# Designing a minibinder against a Mucilaginibacter shikimate kinase

The site on this shikimate kinase from Mucilaginibacter posed a mixed chemical problem. Hydrophobic side chains on its helices and strands lay among lysines, arginines and polar backbone groups, so a binder had to cover greasy surface while accommodating charges and hydrogen bonds.

Target sequence: MKIFIIGFMGCGKTTWGRKLANHLGFEFMDLDHVFEAKAGMPITEYFTANGQDAFREMESSILKETDYPENVVVSTGGGLPCFFDNMTWMNANGQSLYIKLSPKTLAERLDKGKTTRPLF

Starting binder, 89 residues: DVSEDVIILAQMFNSAYESYRNKGNLQGLYVAMKLADFIKYVFKDAVKNTPDYSKDEIREYFKSLLKDLRDSGEISDDVYNILVDLLDQ

Predicted complex (target, then binder):
Amino acid sequence: MKIFIIGFMGCGKTTWGRKLANHLGFEFMDLDHVFEAKAGMPITEYFTANGQDAFREMESSILKETDYPENVVVSTGGGLPCFFDNMTWMNANGQSLYIKLSPKTLAERLDKGKTTRPLF
Amino acid sequence: DVSEDVIILAQMFNSAYESYRNKGNLQGLYVAMKLADFIKYVFKDAVKNTPDYSKDEIREYFKSLLKDLRDSGEISDDVYNILVDLLDQ
């Protein structure tokens, strides 16, 4: 079983992906780390040297061509779902889990709605 | 942050559960059940580690976060009702 965690950068994908993998007895994989291992450099350096088109093509190839463990939770790059048929591929090849609303954005909506709640 | 945990877990639960409801994906139901276990764990842990607040106060706070997610369209009415009932157990 493949479980893909999808959301923006800093939304807790890696943290909760590891926790979910541990709970299931599954492997955990971060596609950004797979990318950096294959590229031999940080993503920021690759992007600067090769541009967005080359980055997105390699990112999509890594998504689809990685030799995944039988049971794995996969943390995806923040922009990955927006390119090519990556979202369709993930939905066809595993269970996608989406984090669409950040805690920060929710807190801002509460402030605009004049709702005050104590936070723990 | 307990607030962040609930917000994140509820959205992931919604994804998995709606995959089951809309497509009959039994893997989605399995994953949703495991995420429900996480939500119960986060609730129990919050009760243990926040002694200044009663269990009922923490429950109502968690329910208010779920209501905000529903009102924002990030979880369905069905998911909201399931997770609220989960916290009432």
């Amino acid at each position: 079983m493949k479980i893909f965690i999808i959301g923006f950068m800093g939304c807790g994908k890696t943290t909760w992906g590891r926790k979910l993998a541990n709970h299931l007895g599954f492997e955990f994989m971060d596609l950004d780390h797979v990318f950096e291992a294959k590229a031999g450099m940080p993503i920021t350096e690759y992007f600067t040297a090769n541009g967005q088109d080359a980055f997105r093509e390699m990112e999509s190839s890594i998504l689809k061509e990685t030799d995944y463990p039988e049971n794995v939770v996969v943390s995806t790059g923040g922009g990955l779902p927006c390119f090519f048929d990556n979202m369709t591929w993930m939905n066809a090849n595993g269970q996608s889990l989406y984090i669409k609303l950040s805690p920060k954005t929710l807190a801002e909506r509460l402030d605009k709605g004049k709702t005050t709640r104590p936070l723990f | 942050d307990v607030s962040e945990d609930v917000i994140i877990l509820a959205q992931m639960f919604n994804s998995a559960y709606e995959s089951y409801r809309n497509k009959g994906n039994l893997q989605g139901l399995y994953v949703a059940m495991k995420l429900a276990d996480f939500i119960k764990y986060v609730f129990k842990d919050a009760v243990k580690n926040t002694p200044d607040y009663s269990k009922d106060e923490i429950r109502e706070y968690f329910k208010s976060l779920l209501k905000d997610l529903r009102d924002s369209g990030e979880i369905s009415d069905d998911v909201y009702n399931i997770l609220v009932d989960l916290l009432d157990q």

All structures and binding effects here were computational predictions, not measurements. Each step was compared with the parent, meaning the best design up to that point.

## Step 1: p.Glu4Lys, p.Gln11Lys and p.Lys55Glu

This variant was predicted to bind the target far worse. In the binder's first helix, Gln11 had hydrogen-bonded to the backbone of target Lys100 and Leu101; lysine kept only the Lys100 bond. A positive charge beside that target lysine may have been costly, but the other mutations could have contributed despite making no steady contact.

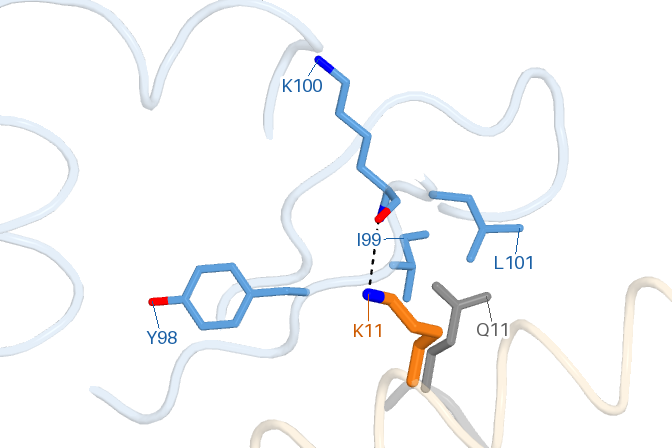
p.Gln11Lys beside target Tyr98 to Leu101, with the old side chain gray, the new one orange and target residues blue. Throughout, dashed lines are the polar contacts of just the one model drawn; a bond that most other predictions lack is treated as absent in the text.

## Step 2: p.Asn25Gln, p.Ile58Leu and p.Ser72Asn

For the binder carrying these mutations, predicted association was on par with the parent. Binder position 25 lost its hydrogen bond to target Gln95, position 58 left Phe120, and position 72 traded a hydrogen bond to Arg109 for packing. Those contacts looked dispensable, and the parent stayed.

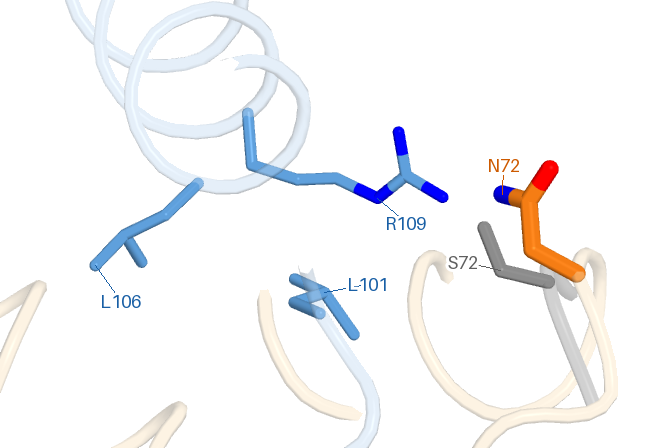
p.Ser72Asn with target Leu101, Leu106 and Arg109.

## Step 3: p.Ser15Leu, p.Glu57Arg and p.Ile58Trp

Together, these seemed to hurt predicted binding badly. Binder Ser15 had lain against a target strand, hydrogen-bonding to the Tyr98 backbone. Leucine still packed there but had no hydroxyl to offer. Binder Trp58 also lost target Phe120 and Arg57 made no steady contact, so the blame could not be assigned.

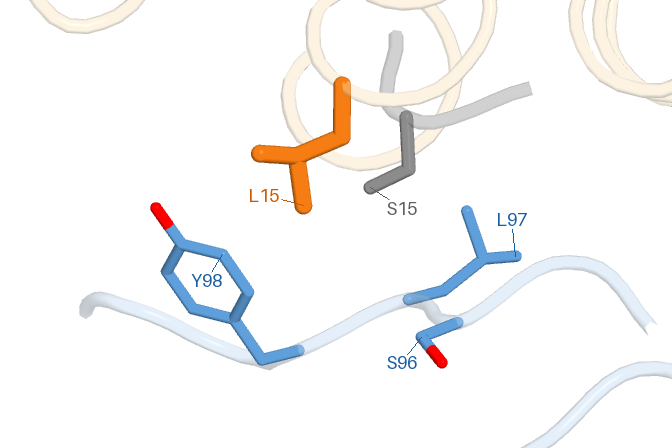
p.Ser15Leu with target Ser96, Leu97 and Tyr98.

## Step 4: p.Leu9Lys

Predicted affinity following p.Leu9Lys decreased sharply. Leucine in the binder's first helix had packed against target Trp16, whereas lysine only grazed it. Second-helix contacts with target His23, Leu24 and Leu97 went too. The indole ring apparently needed a hydrophobic neighbor here.

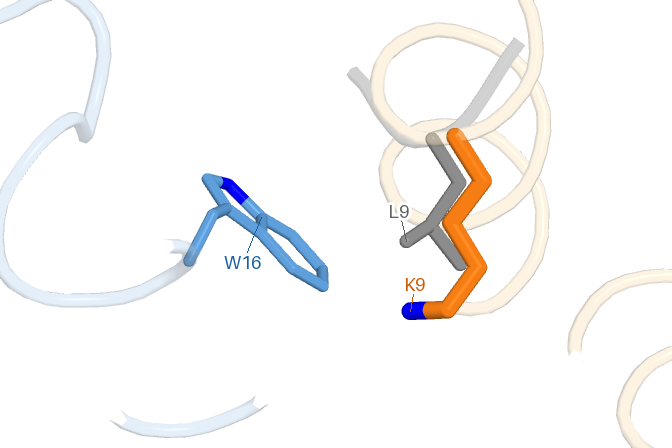
p.Leu9Lys with target Trp16.

## Step 5: p.Asp5Phe, p.Gln11Glu and p.Ser64Asp

This variant was predicted to bind worse. Binder Phe5 kept target Trp16 and added Lys19, but Glu11 lost both backbone hydrogen bonds and Asp64 left target Arg117. Unlike an amide, a carboxylate cannot donate to a backbone carbonyl, which may explain part of this shared result.

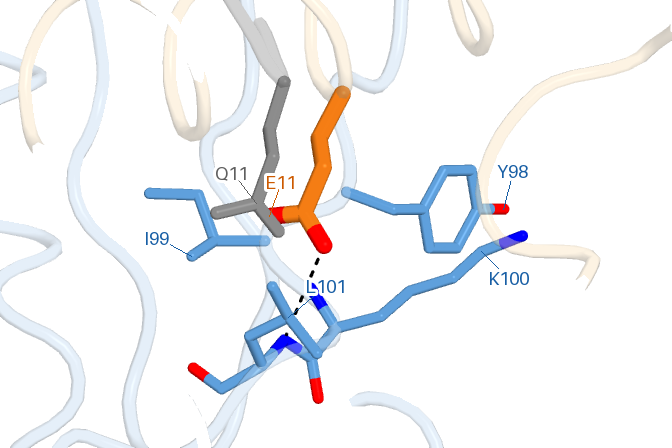
p.Gln11Glu with target Tyr98 to Leu101.

## Step 6: p.Gln11Tyr

With p.Gln11Tyr, computed association matched the parent's. The ring lay against target Ile99, Lys100 and Leu101 without glutamine's backbone hydrogen bonds. Wider packing plausibly offset the polar loss, and the parent was retained.

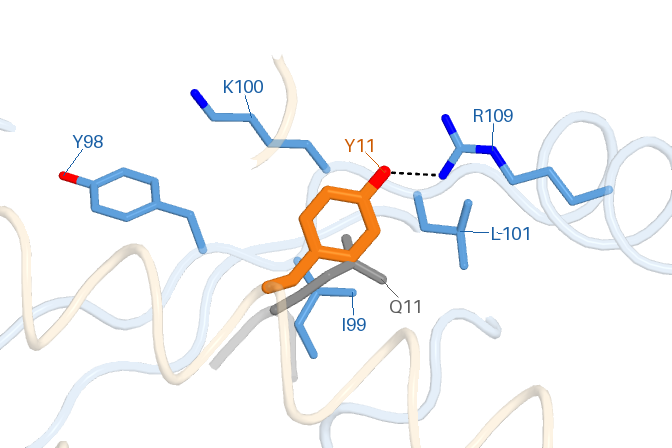
p.Gln11Tyr with target Tyr98 to Leu101 and Arg109.

## Step 7: p.Ser15Asp

In the prediction, p.Ser15Asp seemed to hurt binding severely. Aspartate kept the hydrogen bond to the target Tyr98 backbone and even added a salt bridge with Lys100, but binder Gln11 lost its backbone bonds and binder Ile8 left target Ile99. Stripping water from a carboxylate beside hydrophobic target Leu97 probably cost more than the salt bridge returned.

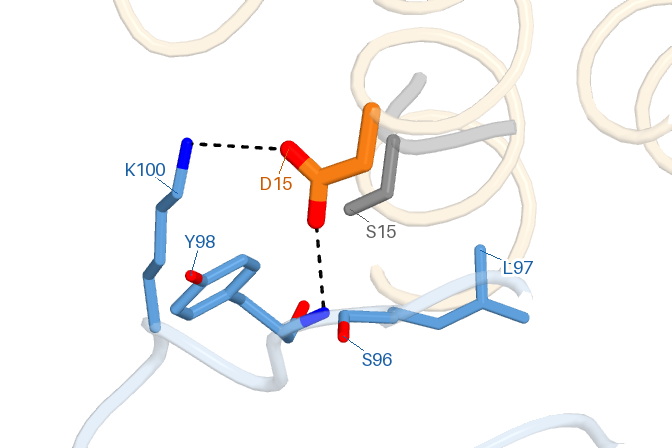
p.Ser15Asp with target Ser96 to Tyr98 and Lys100.

## Step 8: p.Glu74Phe

Predicted affinity was maintained after p.Glu74Phe. This binder loop position had touched target Leu101, and phenylalanine reached Lys100 as well. The extra packing brought no clear benefit, so glutamate stayed.

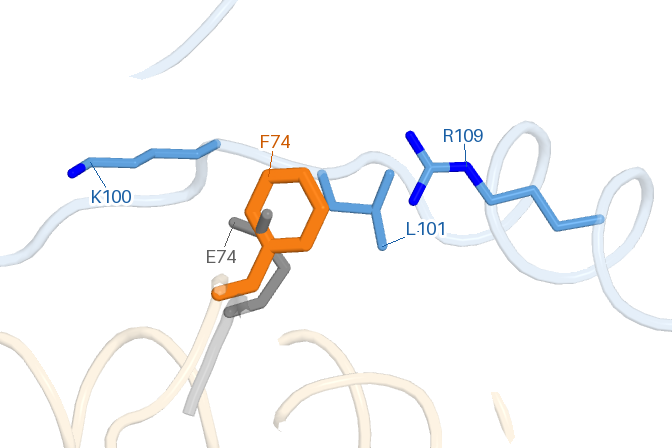
p.Glu74Phe with target Lys100, Leu101 and Arg109.

## Step 9: p.Asp1Ser, p.Gln11Tyr and p.Thr50Tyr

This variant was predicted to bind better and became the parent. Binder Tyr11 packed along target Ile99 to Leu101, this time with a hydrogen bond to the Lys100 backbone. Binder Tyr50 met target Phe120, as threonine had, and Ser1 brushed the same ring. The second helix gained contacts with target Leu20 and His23. Tyr11 alone had been neutral, so the gain apparently needed another mutation or the combination.

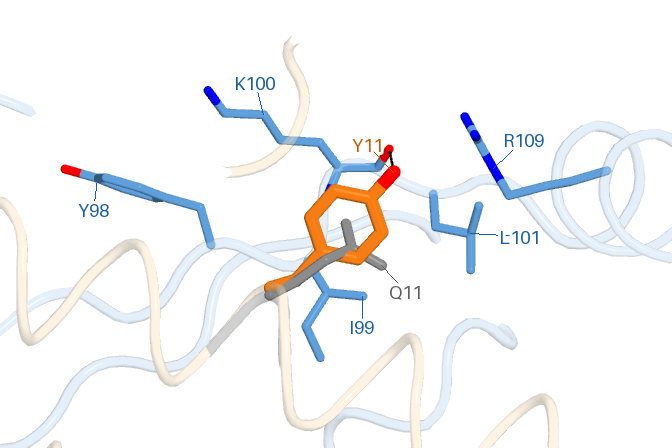
p.Gln11Tyr with target Tyr98 to Leu101 and Arg109.

## Step 10: p.Ser72Leu

For the binder carrying p.Ser72Leu, modelled association was favored over the parent, and the mutation was carried forward. This third-helix position gave up its hydrogen bond to target Arg109 for glancing contact with Leu106, Arg109 and Leu110. Meanwhile, binder Ser3 gained a hydrogen bond to target Asp111, and binder Glu4 shifted toward target Pro103 and Lys104. Leucine may have suited the hydrophobic surroundings better than serine or asparagine, though its own light contacts hardly explained the gain.

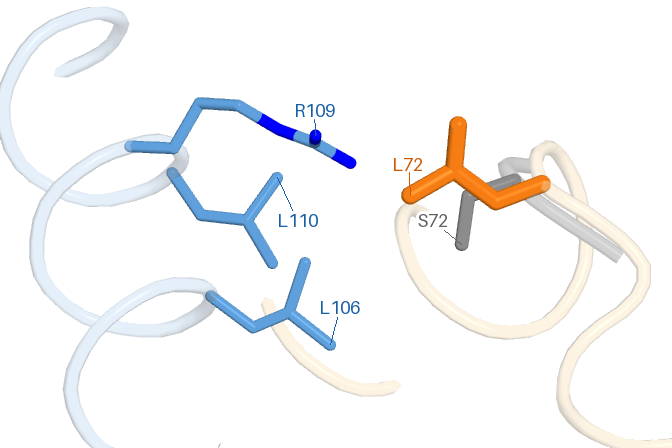
p.Ser72Leu with target Leu106, Arg109 and Leu110.

## Step 11: p.Glu74Val

This mutation seemed not to matter for predicted binding and was not kept. Binder Glu74 now had a salt bridge with target Lys100 and packed against Leu101; valine lost both and only skimmed Leu106. As with phenylalanine, the loop position appeared tolerant.

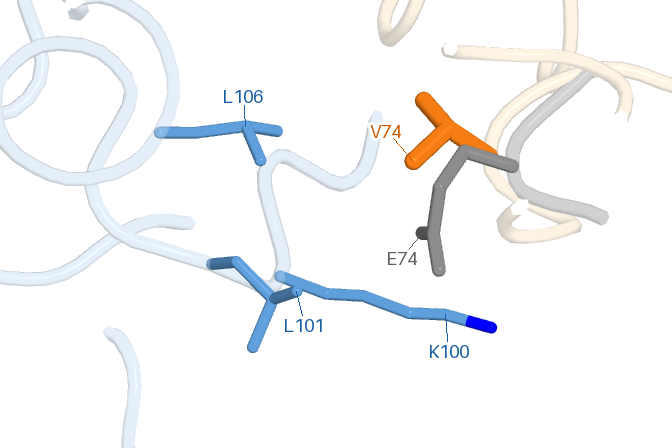
p.Glu74Val with target Lys100, Leu101 and Leu106.

## Step 12: p.Ile8Lys

Relative to the parent, predicted affinity following p.Ile8Lys dropped steeply. Isoleucine in the binder's first helix had bridged target Trp16, Ile99 and Pro103. Lysine kept Trp16 and hydrogen-bonded to the Lys100 backbone, but lost Ile99 and Pro103. That bond was probably poor compensation for putting charge in a hydrophobic pocket.

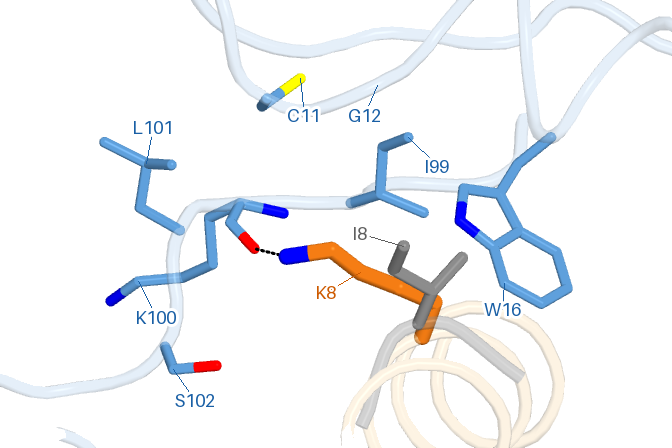
p.Ile8Lys with target Cys11, Gly12, Trp16 and Ile99 to Ser102.

## Step 13: p.Phe38Trp

The p.Phe38Trp variant was predicted to bind worse. From the binder's second helix, both rings touched target Trp16, Lys19, Leu20 and His23. However, binder Asp5 and Tyr11 lost their hydrogen bonds to the target, suggesting that the larger ring disturbed the first helix's fit.

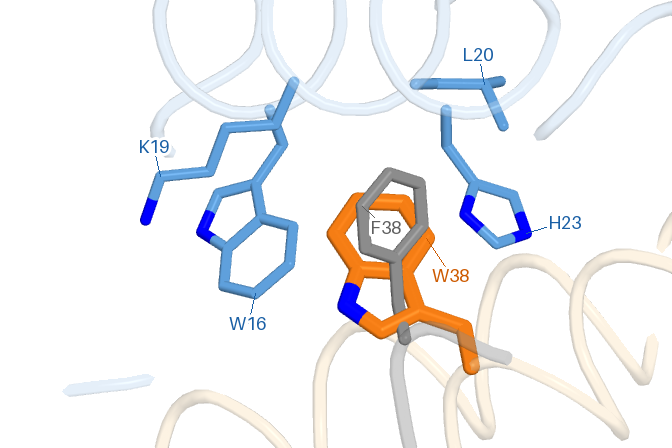
p.Phe38Trp with target Trp16, Lys19, Leu20 and His23.

## Step 14: p.Ser64Val

With p.Ser64Val, predicted association was level with the parent, which stayed. In the binder's third helix, a hydrogen bond to target Lys114 became a packing contact. The long, flexible lysine could presumably accommodate either partner.

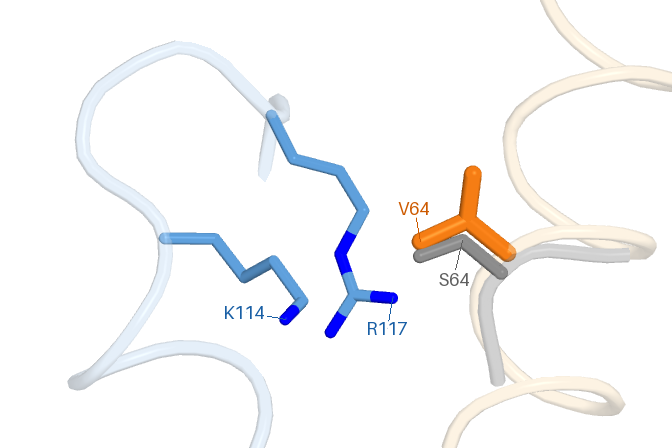
p.Ser64Val with target Lys114 and Arg117.

## Step 15: p.Met12Ala

This mutation seemed to hurt predicted binding. Binder Met12 had reached across target Leu97 and Ile99 on the strand. Alanine touched Leu97 and Trp16 but lost Ile99, and binder Val31 came off target Leu97. A methyl group likely left this hydrophobic space underfilled.

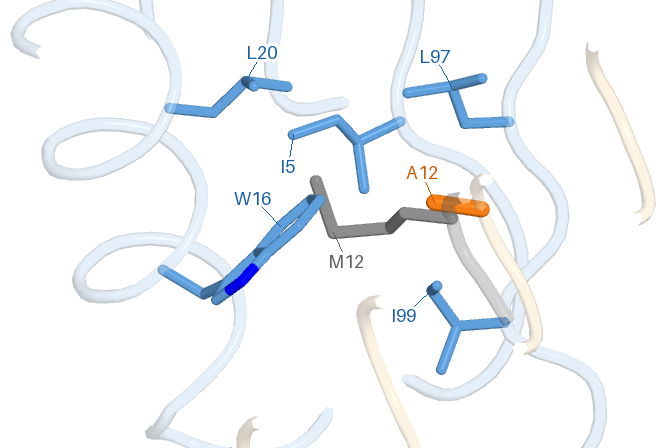
p.Met12Ala with target Ile5, Trp16, Leu20, Leu97 and Ile99.

## Step 16: p.Tyr11Trp

Computed affinity decreased after p.Tyr11Trp. Tryptophan kept tyrosine's packing against target Ile99, Lys100 and Leu106 and added Pro103, but lost the hydrogen bond that tyrosine made to the Leu101 backbone in this parent. Tyrosine had been tolerated without such a bond in step 6, so bulk may also have mattered.

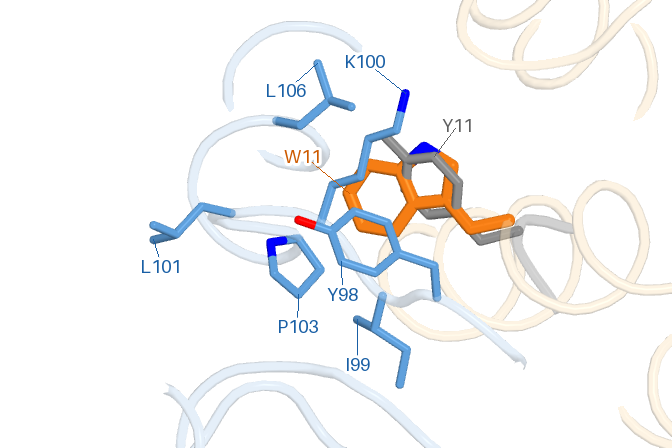
p.Tyr11Trp with target Tyr98 to Leu101, Pro103 and Leu106.

## Step 17: p.Tyr30Ala

The p.Tyr30Ala variant was predicted to bind far worse. Tyrosine in the binder's second helix had covered target Met1 and Leu24, while alanine scarcely reached Met1. Binder Val31 and Lys34 picked up contact with that methionine, but first-helix contacts were lost. The ring probably helped seat the whole binder.

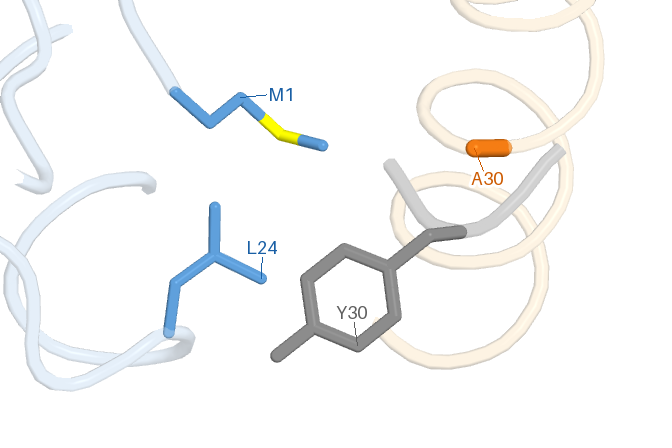
p.Tyr30Ala with target Met1 and Leu24.

## Step 18: p.Tyr50Asn

For the binder carrying p.Tyr50Asn, predicted association was comparable to the parent's, and tyrosine stayed. Asparagine in this binder loop still packed against target Phe120, so an aromatic ring appeared unnecessary.

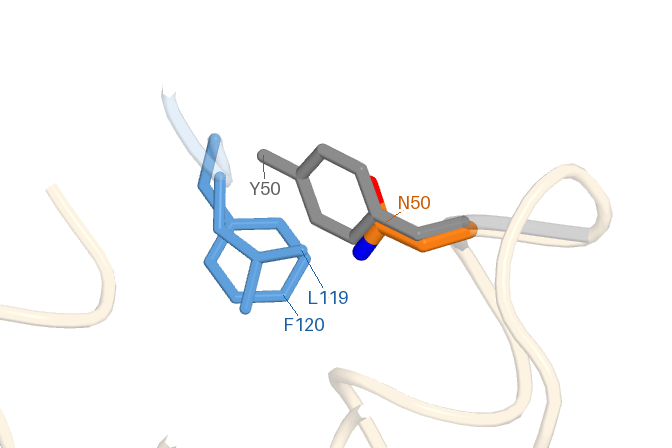
p.Tyr50Asn with target Leu119 and Phe120.

## The final design and what the predictions favored

The best design came from step 10 and carried p.Asp1Ser, p.Gln11Tyr, p.Thr50Tyr and p.Ser72Leu. It was predicted to bind far better than the starting binder, with a confidently modelled interface.

Final sequence: SVSEDVIILAYMFNSAYESYRNKGNLQGLYVAMKLADFIKYVFKDAVKNYPDYSKDEIREYFKSLLKDLRDLGEISDDVYNILVDLLDQ

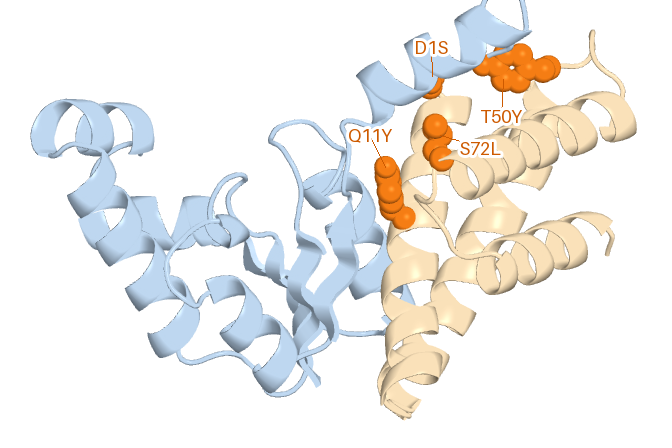
The final complex, with the target pale blue, the binder pale orange and side chains that differ from the start as orange spheres.

The predictions favored a well-filled hydrophobic center. Binder Ile8, Leu9 and Met12 covered target Trp16, Leu97 and Ile99, while binder Tyr30 and Phe38 supplied aromatic rings against target Met1, Leu24 and the helix from Trp16 to His23. Among the residues tried, binder position 15 did best with small, neutral serine against the target strand, position 11 accepted glutamine or tyrosine, and position 72 preferred leucine. Binder positions 50, 64 and 74 were more forgiving.

The changes to avoid were lysine at binder position 8 or 9, aspartate at 15, alanine at 12 or 30, and tryptophan at 11 or 38. Near the center, a new hydrogen bond or salt bridge did not make up for disturbed packing in these predictions.